The target is the surface-adhesin protein E-like domain-containing protein from Pseudomonadota: MIMRMVLVWAVLQIPITGYCSEWIYVTRDTMGDEFFVDRASFEQDEYKIFFRGLRNYSSPEKRFGSFSSVGKFEADCQAGGIRLHQFDYLSGKMGEGEVINSFPITDREWFNPRQGTVGSKQLDVVCFEIGKVSK
The starting binder is a minibinder of 92 residues: ELTEEDLERLRDLLEEEARDDDDDDDDDEEDEAFRRAFEEMFPLLEFYELQTGTGDDGISLEEFFERLRGRPERHGRRFFRVIRRAIRRLAS

Predicted complex (target, then binder):
Amino acid sequence: MIMRMVLVWAVLQIPITGYCSEWIYVTRDTMGDEFFVDRASFEQDEYKIFFRGLRNYSSPEKRFGSFSSVGKFEADCQAGGIRLHQFDYLSGKMGEGEVINSFPITDREWFNPRQGTVGSKQLDVVCFEIGKVSK
Amino acid sequence: ELTEEDLERLRDLLEEEARDDDDDDDDDEEDEAFRRAFEEMFPLLEFYELQTGTGDDGISLEEFFERLRGRPERHGRRFFRVIRRAIRRLAS
């Protein structure tokens, strides 16, 4: 007899809030950290997109004891570039809880991520999602 | 070049060097600027690792600190002293 445990497990993975985040899974690194982009955070200006990226730490981050971090990034889908505007460390997983530390970034140089990196995979997801909207 | 362990070791060395650096020649505004620049460095380290990778394909320590040094108007002389000491300790 097959129990419906899969349905319960799948429902628990759906975000349950009145706040509309749409976390798209990007990748997982060898330390078990998971990386997401928030589809609901996209702010597009021509070929440039602001978006939130999340890092879900597998164990508390050493410096601040944070369970996750959220960056405000800017993508240039034409040039293949990314830069950082803001970086926050959160007390909970998945960007939840209180902001432990908040860093407005003044060093906002563009970077072209190397192929196969988390940065390149984030950029691929963001730029693909924008391409879907323009159809 | 930079692994996650190397980045953690680098973070620890930078924090240690910042604590050991002499603050007696300070005005309060330069201390605040140093503190902000020093603290901002850690999310930048995290960001740069995500763009360059780790291991043999990662960003070199020299390239990383050259990017930081390319903005002298943002950083005081103390910031560059701390960075230089940490690089020398990490390289030894």
Every structure here, and every verdict on binding, is a computed prediction and not a laboratory measurement.

The first design makes one change, F47M, in the middle of the binder's second helix. F47M probably impairs binding, according to the prediction, so the parent sequence stays as it is. The binder's Phe47 lies against the target's Phe73, Ile82, Arg83 and Leu84, all on strands. Met47 keeps Phe73 and Leu84 and reaches Phe111, but loses Ile82 and Arg83. A likely reason is that a flexible, non-aromatic chain fills this greasy site less well than a phenyl ring.

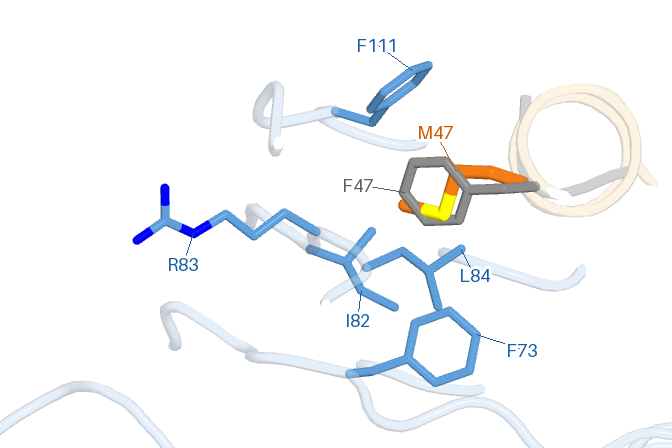
Close-up of F47M, with the old side chain in gray, the new one in orange and the target's Phe73, Ile82, Arg83, Leu84 and Phe111 in blue. These views use one predicted model apiece and draw its polar contacts as dashes; some don't hold up in repeat predictions, and the text doesn't count them.

The next design pairs L50Q with Q51N, neighbors further along the same helix. Next to the parent sequence, this variant is predicted to bind the target equally well, and it is not carried forward. Gln50 still rests on the target's Phe35 and Val118, and its backbone still bonds to Gly119. Asn51 keeps Pro113 and its backbone bond to Arg114, but loses Ile82 and Phe111. The largely preserved contacts may be why little changes, though the pair can't show what each change does alone.

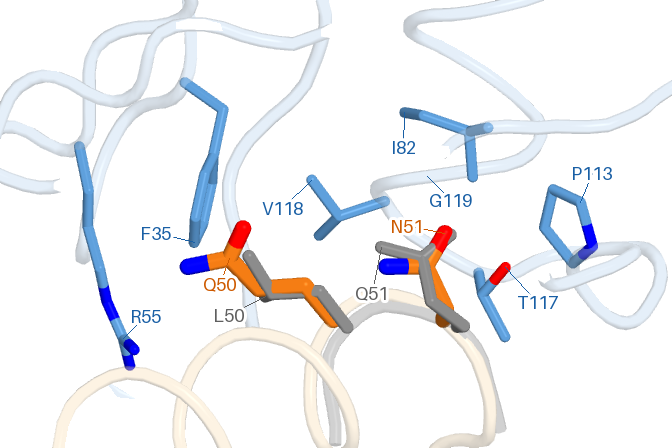
Close-up of L50Q and Q51N, with the target's Phe35, Arg55, Ile82, Pro113, Thr117, Val118 and Gly119.

Now Q51W comes together with G58R, which sits in the loop after the second helix. The interface with the target after these changes is plausibly less stable, by prediction, and the parent sequence is kept. Gln51 touches the target's Ile82, Phe111 and Pro113 and forms a backbone bond with Arg114; Trp51 gives all of that up and meets only Gly119. Arg58 finds no lasting partner. Perhaps the indole is too bulky for the space Gln51 occupies, but the two changes are not separated.

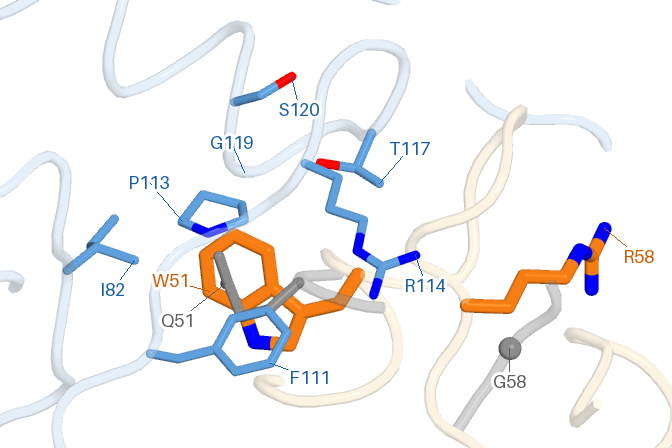
Close-up of Q51W and G58R, with the target's Ile82, Phe111, Pro113, Arg114, Thr117, Gly119 and Ser120.

Here E40M, early in the second helix, joins E63M in the third. The predicted effect on binding is neutral, so neither change is adopted. Glu40's side chain hydrogen-bonds to the target's Thr106 and to the backbone of Thr106 and Asp107, while Met40 sits against Phe103 instead. Glu63 has a salt bridge with the target's Arg114 that Met63 cannot make. New contacts from the binder's Arg36 to Ser102 and Phe103 may offset some of the loss.

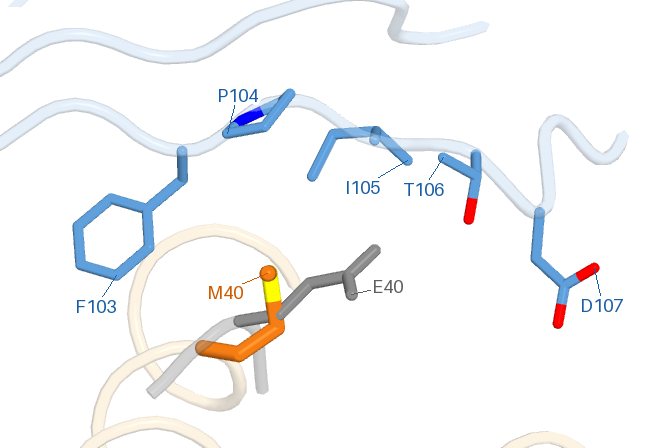
Close-up of E40M, with the target's Phe103, Pro104, Ile105, Thr106 and Asp107.

The next change is T52S, near the end of the second helix. Swap in T52S and the binder is predicted to end up binding just like the parent sequence, which remains in place. Thr52 leans on the target's Phe111 and Arg114; Ser52, one methyl group smaller, grazes only Arg114 and Thr117. Elsewhere the binder's Glu49 gains a salt bridge with the target's Arg55. The likeliest reading is that this methyl group contributes little.

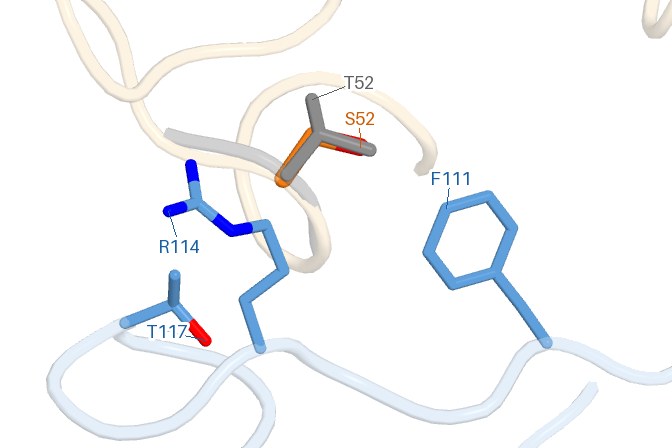
Close-up of T52S, with the target's Phe111, Arg114 and Thr117.

Two changes in the second helix follow, P43F and Y48S. Together they probably impair binding, by prediction, and the parent sequence stands. Pro43 nestles among the target's Phe87, Phe103 and Ile105, while Tyr48 only brushes Asp107. The model does not place either new side chain reliably, so the contacts cannot explain the result or say which change matters more.

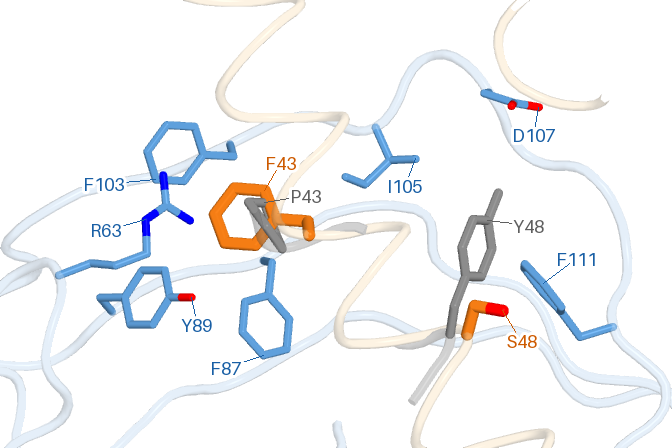
Close-up of P43F and Y48S, with the target's Arg63, Phe87, Tyr89, Phe103, Ile105, Asp107 and Phe111.

Position 43 returns with a single change, P43I. Next to the parent sequence, the P43I variant is predicted to bind the target better, so it becomes the new parent. Ile43 keeps the target's Phe87, Phe103 and Ile105 and adds Tyr89. The binder's Glu39 also gains a salt bridge with Arg63, although Glu46 loses its own with Arg55. A branched, greasy side chain plausibly suits this largely aromatic patch.

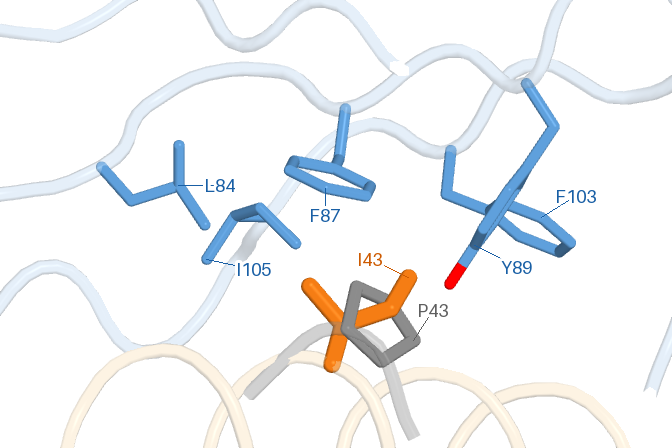
Close-up of P43I, with the target's Leu84, Phe87, Tyr89, Phe103 and Ile105.

With Ile43 in place, the next design combines Y48G in the second helix with R67A in the third. The interface with the target is plausibly less stable after these changes, by prediction, and they are dropped. In the parent, Tyr48 and Arg67 both rest on the target's Phe111. Gly48 and Ala67 are left with only slight contact there, probably because both side chains are cut so short. Which loss counts for more is not resolved.

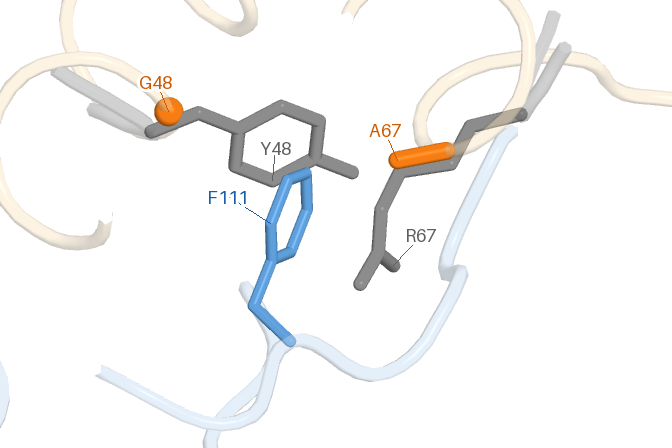
Close-up of R67A and Y48G, with the old binder laid onto the new pose and the target's Phe111.

The next pair is F42L and Q51N, both in the second helix. The predicted effect on binding is favorable, and both changes join the parent sequence. Leu42 still lies against the target's Arg63, as Phe42 does. Asn51 likewise keeps Phe111, Pro113 and the backbone bond to Arg114. The binder's Glu46 regains its salt bridge with Arg55, which may help, but Ile43 loses Ile105. The credit cannot be divided between the two changes.

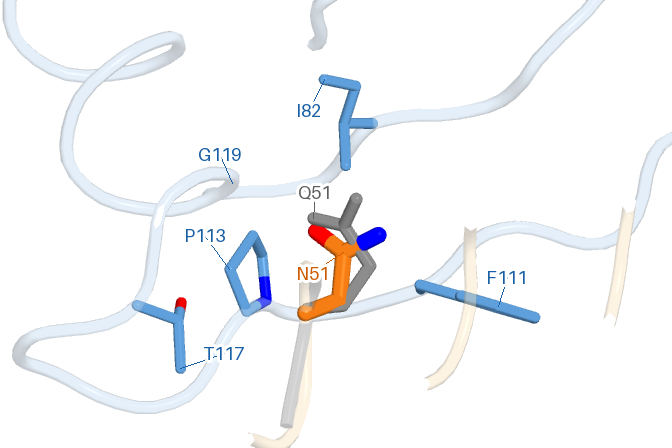
Close-up of Q51N, with the target's Ile82, Phe111, Pro113, Thr117 and Gly119.

From that parent, E46D is combined with N51Q, which restores the original glutamine. Swap in both and the binder is predicted to end up stronger, so this design becomes the parent. Gln51 holds the same target contacts as Asn51: Phe111, Pro113 and the backbone bond to Arg114. Asp46, one carbon shorter than Glu46, loses the salt bridge with the target's Arg55 and has no steady partner. The listed contacts therefore do not explain the gain.

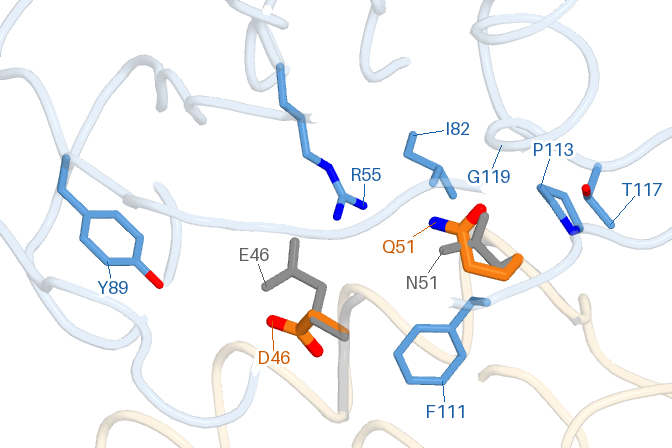
Close-up of N51Q and E46D, with the target's Arg55, Ile82, Tyr89, Phe111, Pro113, Thr117 and Gly119.

E40D and F47L now enter together, both in the second helix. They probably impair binding, and the predicted drop is large; the parent sequence is unchanged. In the parent, Glu40 bonds to the target's Thr106 and Asp107, and Phe47 covers Phe73, Ile82, Arg83, Leu84 and Phe111. Neither replacement is positioned dependably in the model, so the cause stays open.

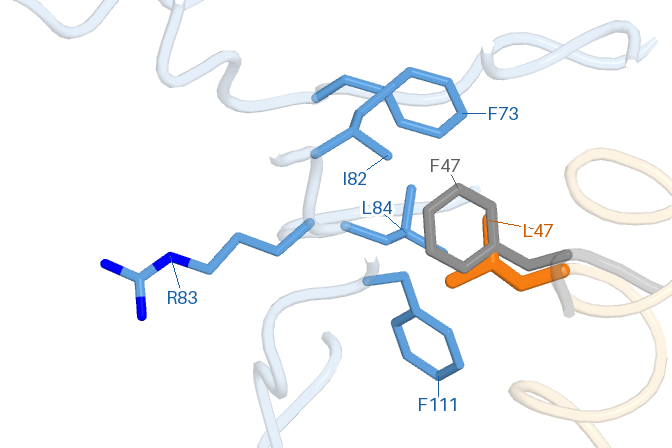
Close-up of F47L, with the target's Phe73, Ile82, Arg83, Leu84 and Phe111.

F47L appears again, this time beside Q51N. Next to the parent sequence, the variant is predicted to bind the target worse, and it is set aside. Leu47 keeps the target's Phe73, Leu84 and Phe111 but loses Ile82 and Arg83, the same two contacts that Met47 gives up. Asn51 matches Gln51 contact for contact. The smaller, non-aromatic side chain at 47 is the likelier weak point, though the pair does not prove it.

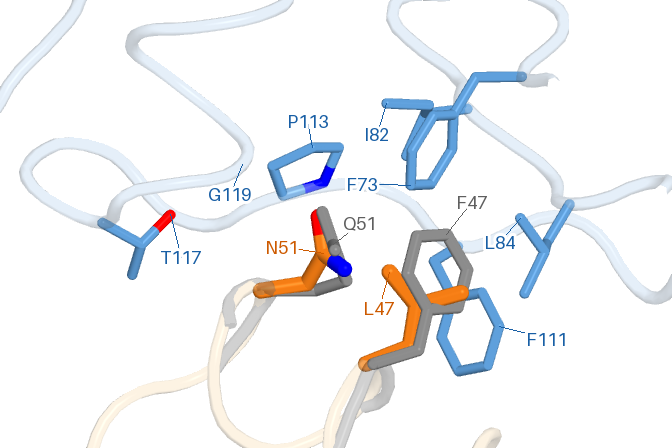
Close-up of Q51N and F47L, with the target's Phe73, Ile82, Leu84, Phe111, Pro113, Thr117 and Gly119.

The next design joins E15Y, in the first helix, to I43M. The interface with the target is plausibly much less stable, by prediction, and the parent sequence stays. Glu15 forms a salt bridge with the target's Arg63; Tyr15, which has no negative charge to offer, settles on nothing. Met43 keeps Phe87 and Phe103 and even adds Leu84 and Tyr89. Losing the charge pair may therefore matter, but the two changes remain tangled.

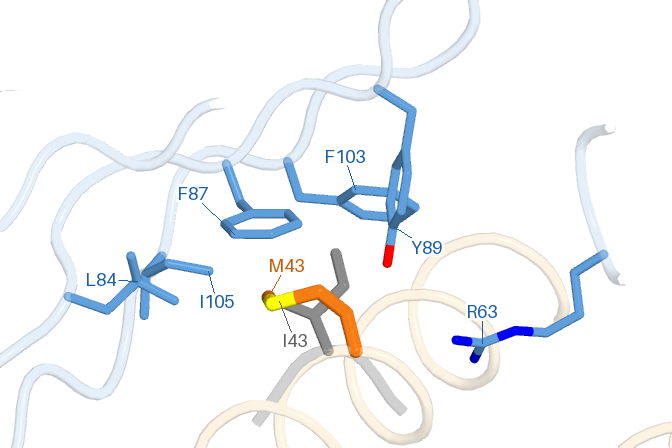
Close-up of I43M, with the target's Arg63, Leu84, Phe87, Tyr89, Phe103 and Ile105.

L42Y and R67E come next, in the second and third helices. Their combined effect on binding is predicted to be strongly detrimental, so neither is kept. Leu42 loses its place against the target's Arg63, and Arg67 its place on Phe111; the new side chains find no steady contact. Salt bridges from the binder's Asp12, Glu15 and Glu39 to Lys62 and Arg63 vanish too. That wider loss of charge pairing could account for much of the drop, whichever change sets it off.

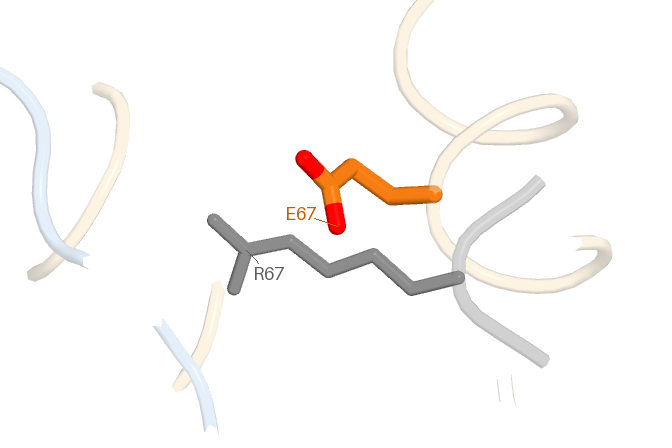
Close-up of R67E, with the old binder laid onto the new pose and no target residue close enough to be drawn.

Position 67 is changed once more, as R67F, alongside Q51N. Swap in both and the binder is predicted to end up weaker, leaving the parent sequence in place. Asn51 again reproduces Gln51's contacts. Phe67 meets the target's Phe111 only lightly, where Arg67 lies firmly against it. An aromatic residue facing an aromatic residue looks promising on paper, but here it gains no firm hold.

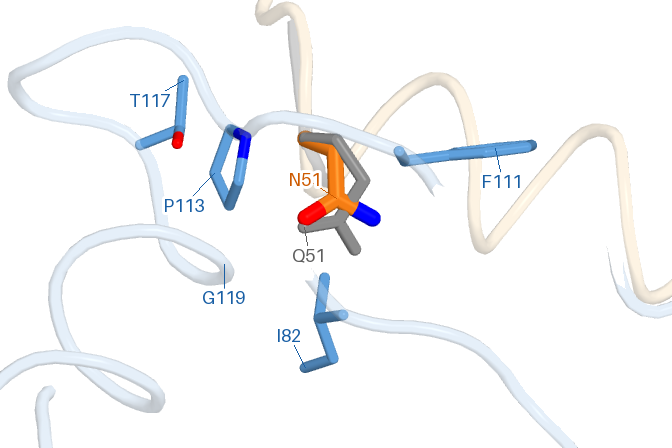
Close-up of Q51N, with the target's Ile82, Phe111, Pro113, Thr117 and Gly119.

E40D is now made alone. It probably impairs binding, and the predicted loss is large, so Glu40 stays. Asp40 keeps a hydrogen bond to the target's Thr106 but loses the bonds to the backbone of Thr106 and Asp107, as well as its packing against Ile105 and Thr106. Both residues carry the same charge, so the shorter reach of aspartate is the likely problem.

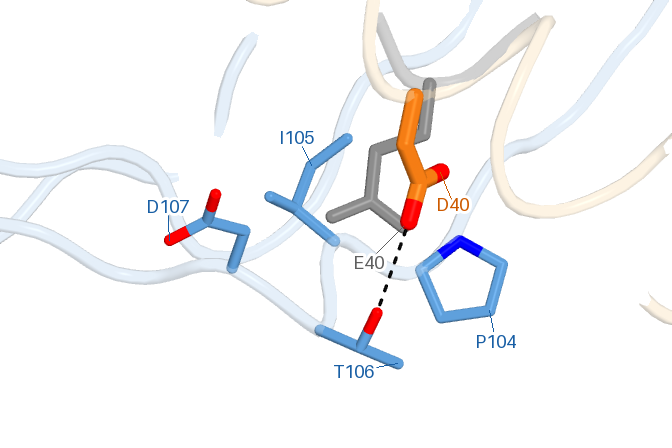
Close-up of E40D, with the target's Pro104, Ile105, Thr106 and Asp107.

The same position then takes an aromatic residue, E40F. Next to the parent sequence, the E40F variant is predicted to bind the target far worse, and it is rejected. Phe40 touches the target's Leu84, Ile105 and Asp107 but cannot form Glu40's hydrogen bonds. The binder also shifts on the target: Asp12 loses its salt bridge with Lys62, and Ile43 trades Phe103 for Leu84. The larger, uncharged side chain probably disturbs more than its own site.

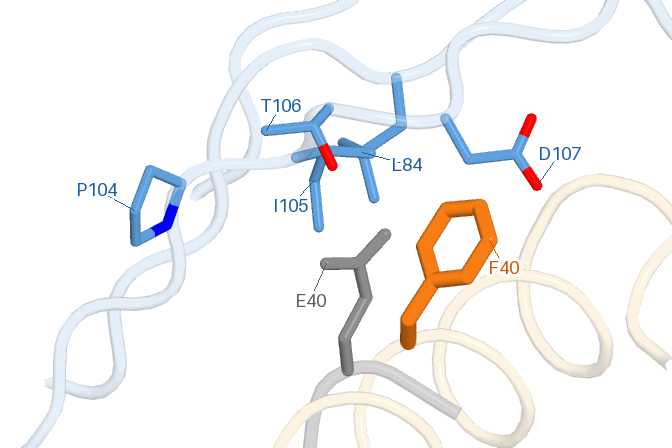
Close-up of E40F, with the target's Leu84, Pro104, Ile105, Thr106 and Asp107.

Another design pairs D57S, in the loop after the second helix, with R67N. The interface with the target is plausibly less stable, by prediction, and the parent sequence is retained. Asp57's backbone bonds to the target's Arg114, whereas Ser57 only skims that residue. Asn67 loses Phe111 and barely meets Glu109, perhaps because it is shorter than arginine. The two effects cannot be told apart.

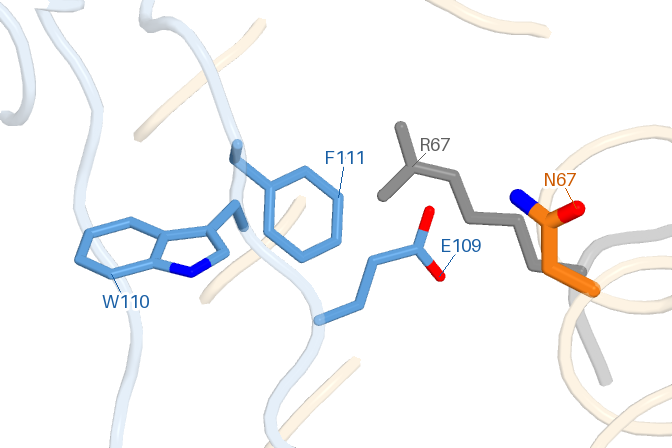
Close-up of R67N, with the target's Glu109, Trp110 and Phe111.

The best design is therefore the parent that carries F42L, P43I and E46D, with Gln51 as at the start. It is predicted to bind far better than the starting binder: ELTEEDLERLRDLLEEEARDDDDDDDDDEEDEAFRRAFEEMLILLDFYELQTGTGDDGISLEEFFERLRGRPERHGRRFFRVIRRAIRRLAS

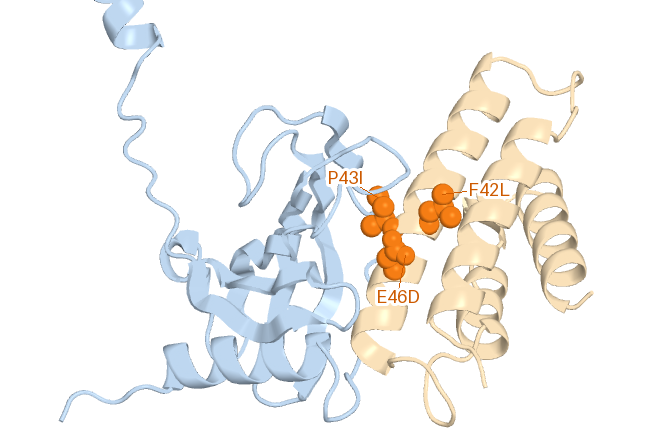
The whole final complex, with the target in pale blue, the binder in pale orange and the side chains that differ from the start as orange spheres.

What do the predictions favor against this target? Above all, a second helix that sets greasy side chains against its strands. Position 47 favors phenylalanine over the target's Phe73, Ile82, Arg83 and Leu84; methionine alone is predicted to be worse, and leucine does poorly in both of its pairings. Position 43 favors isoleucine against Phe87 and Phe103, improving on proline, while phenylalanine and methionine are tried only in company and fare badly.

Position 40 favors glutamate in the final setting, long enough to bond with Thr106 and Asp107. Aspartate and phenylalanine each cost a great deal there, although methionine, paired with another change in the starting sequence, is tolerated. Position 51 accepts glutamine or asparagine, and tryptophan is a doubtful choice.

Around Phe111, keeping Tyr48 and Arg67 looks sensible, since every replacement tried ranks worse, though always as part of a pair. Acidic residues at 12, 15 and 39 suit the basic Lys62 and Arg63; only position 15 is changed directly, and not alone. Leucine at 42 and aspartate at 46 belong to the best design, but their separate contributions remain unknown.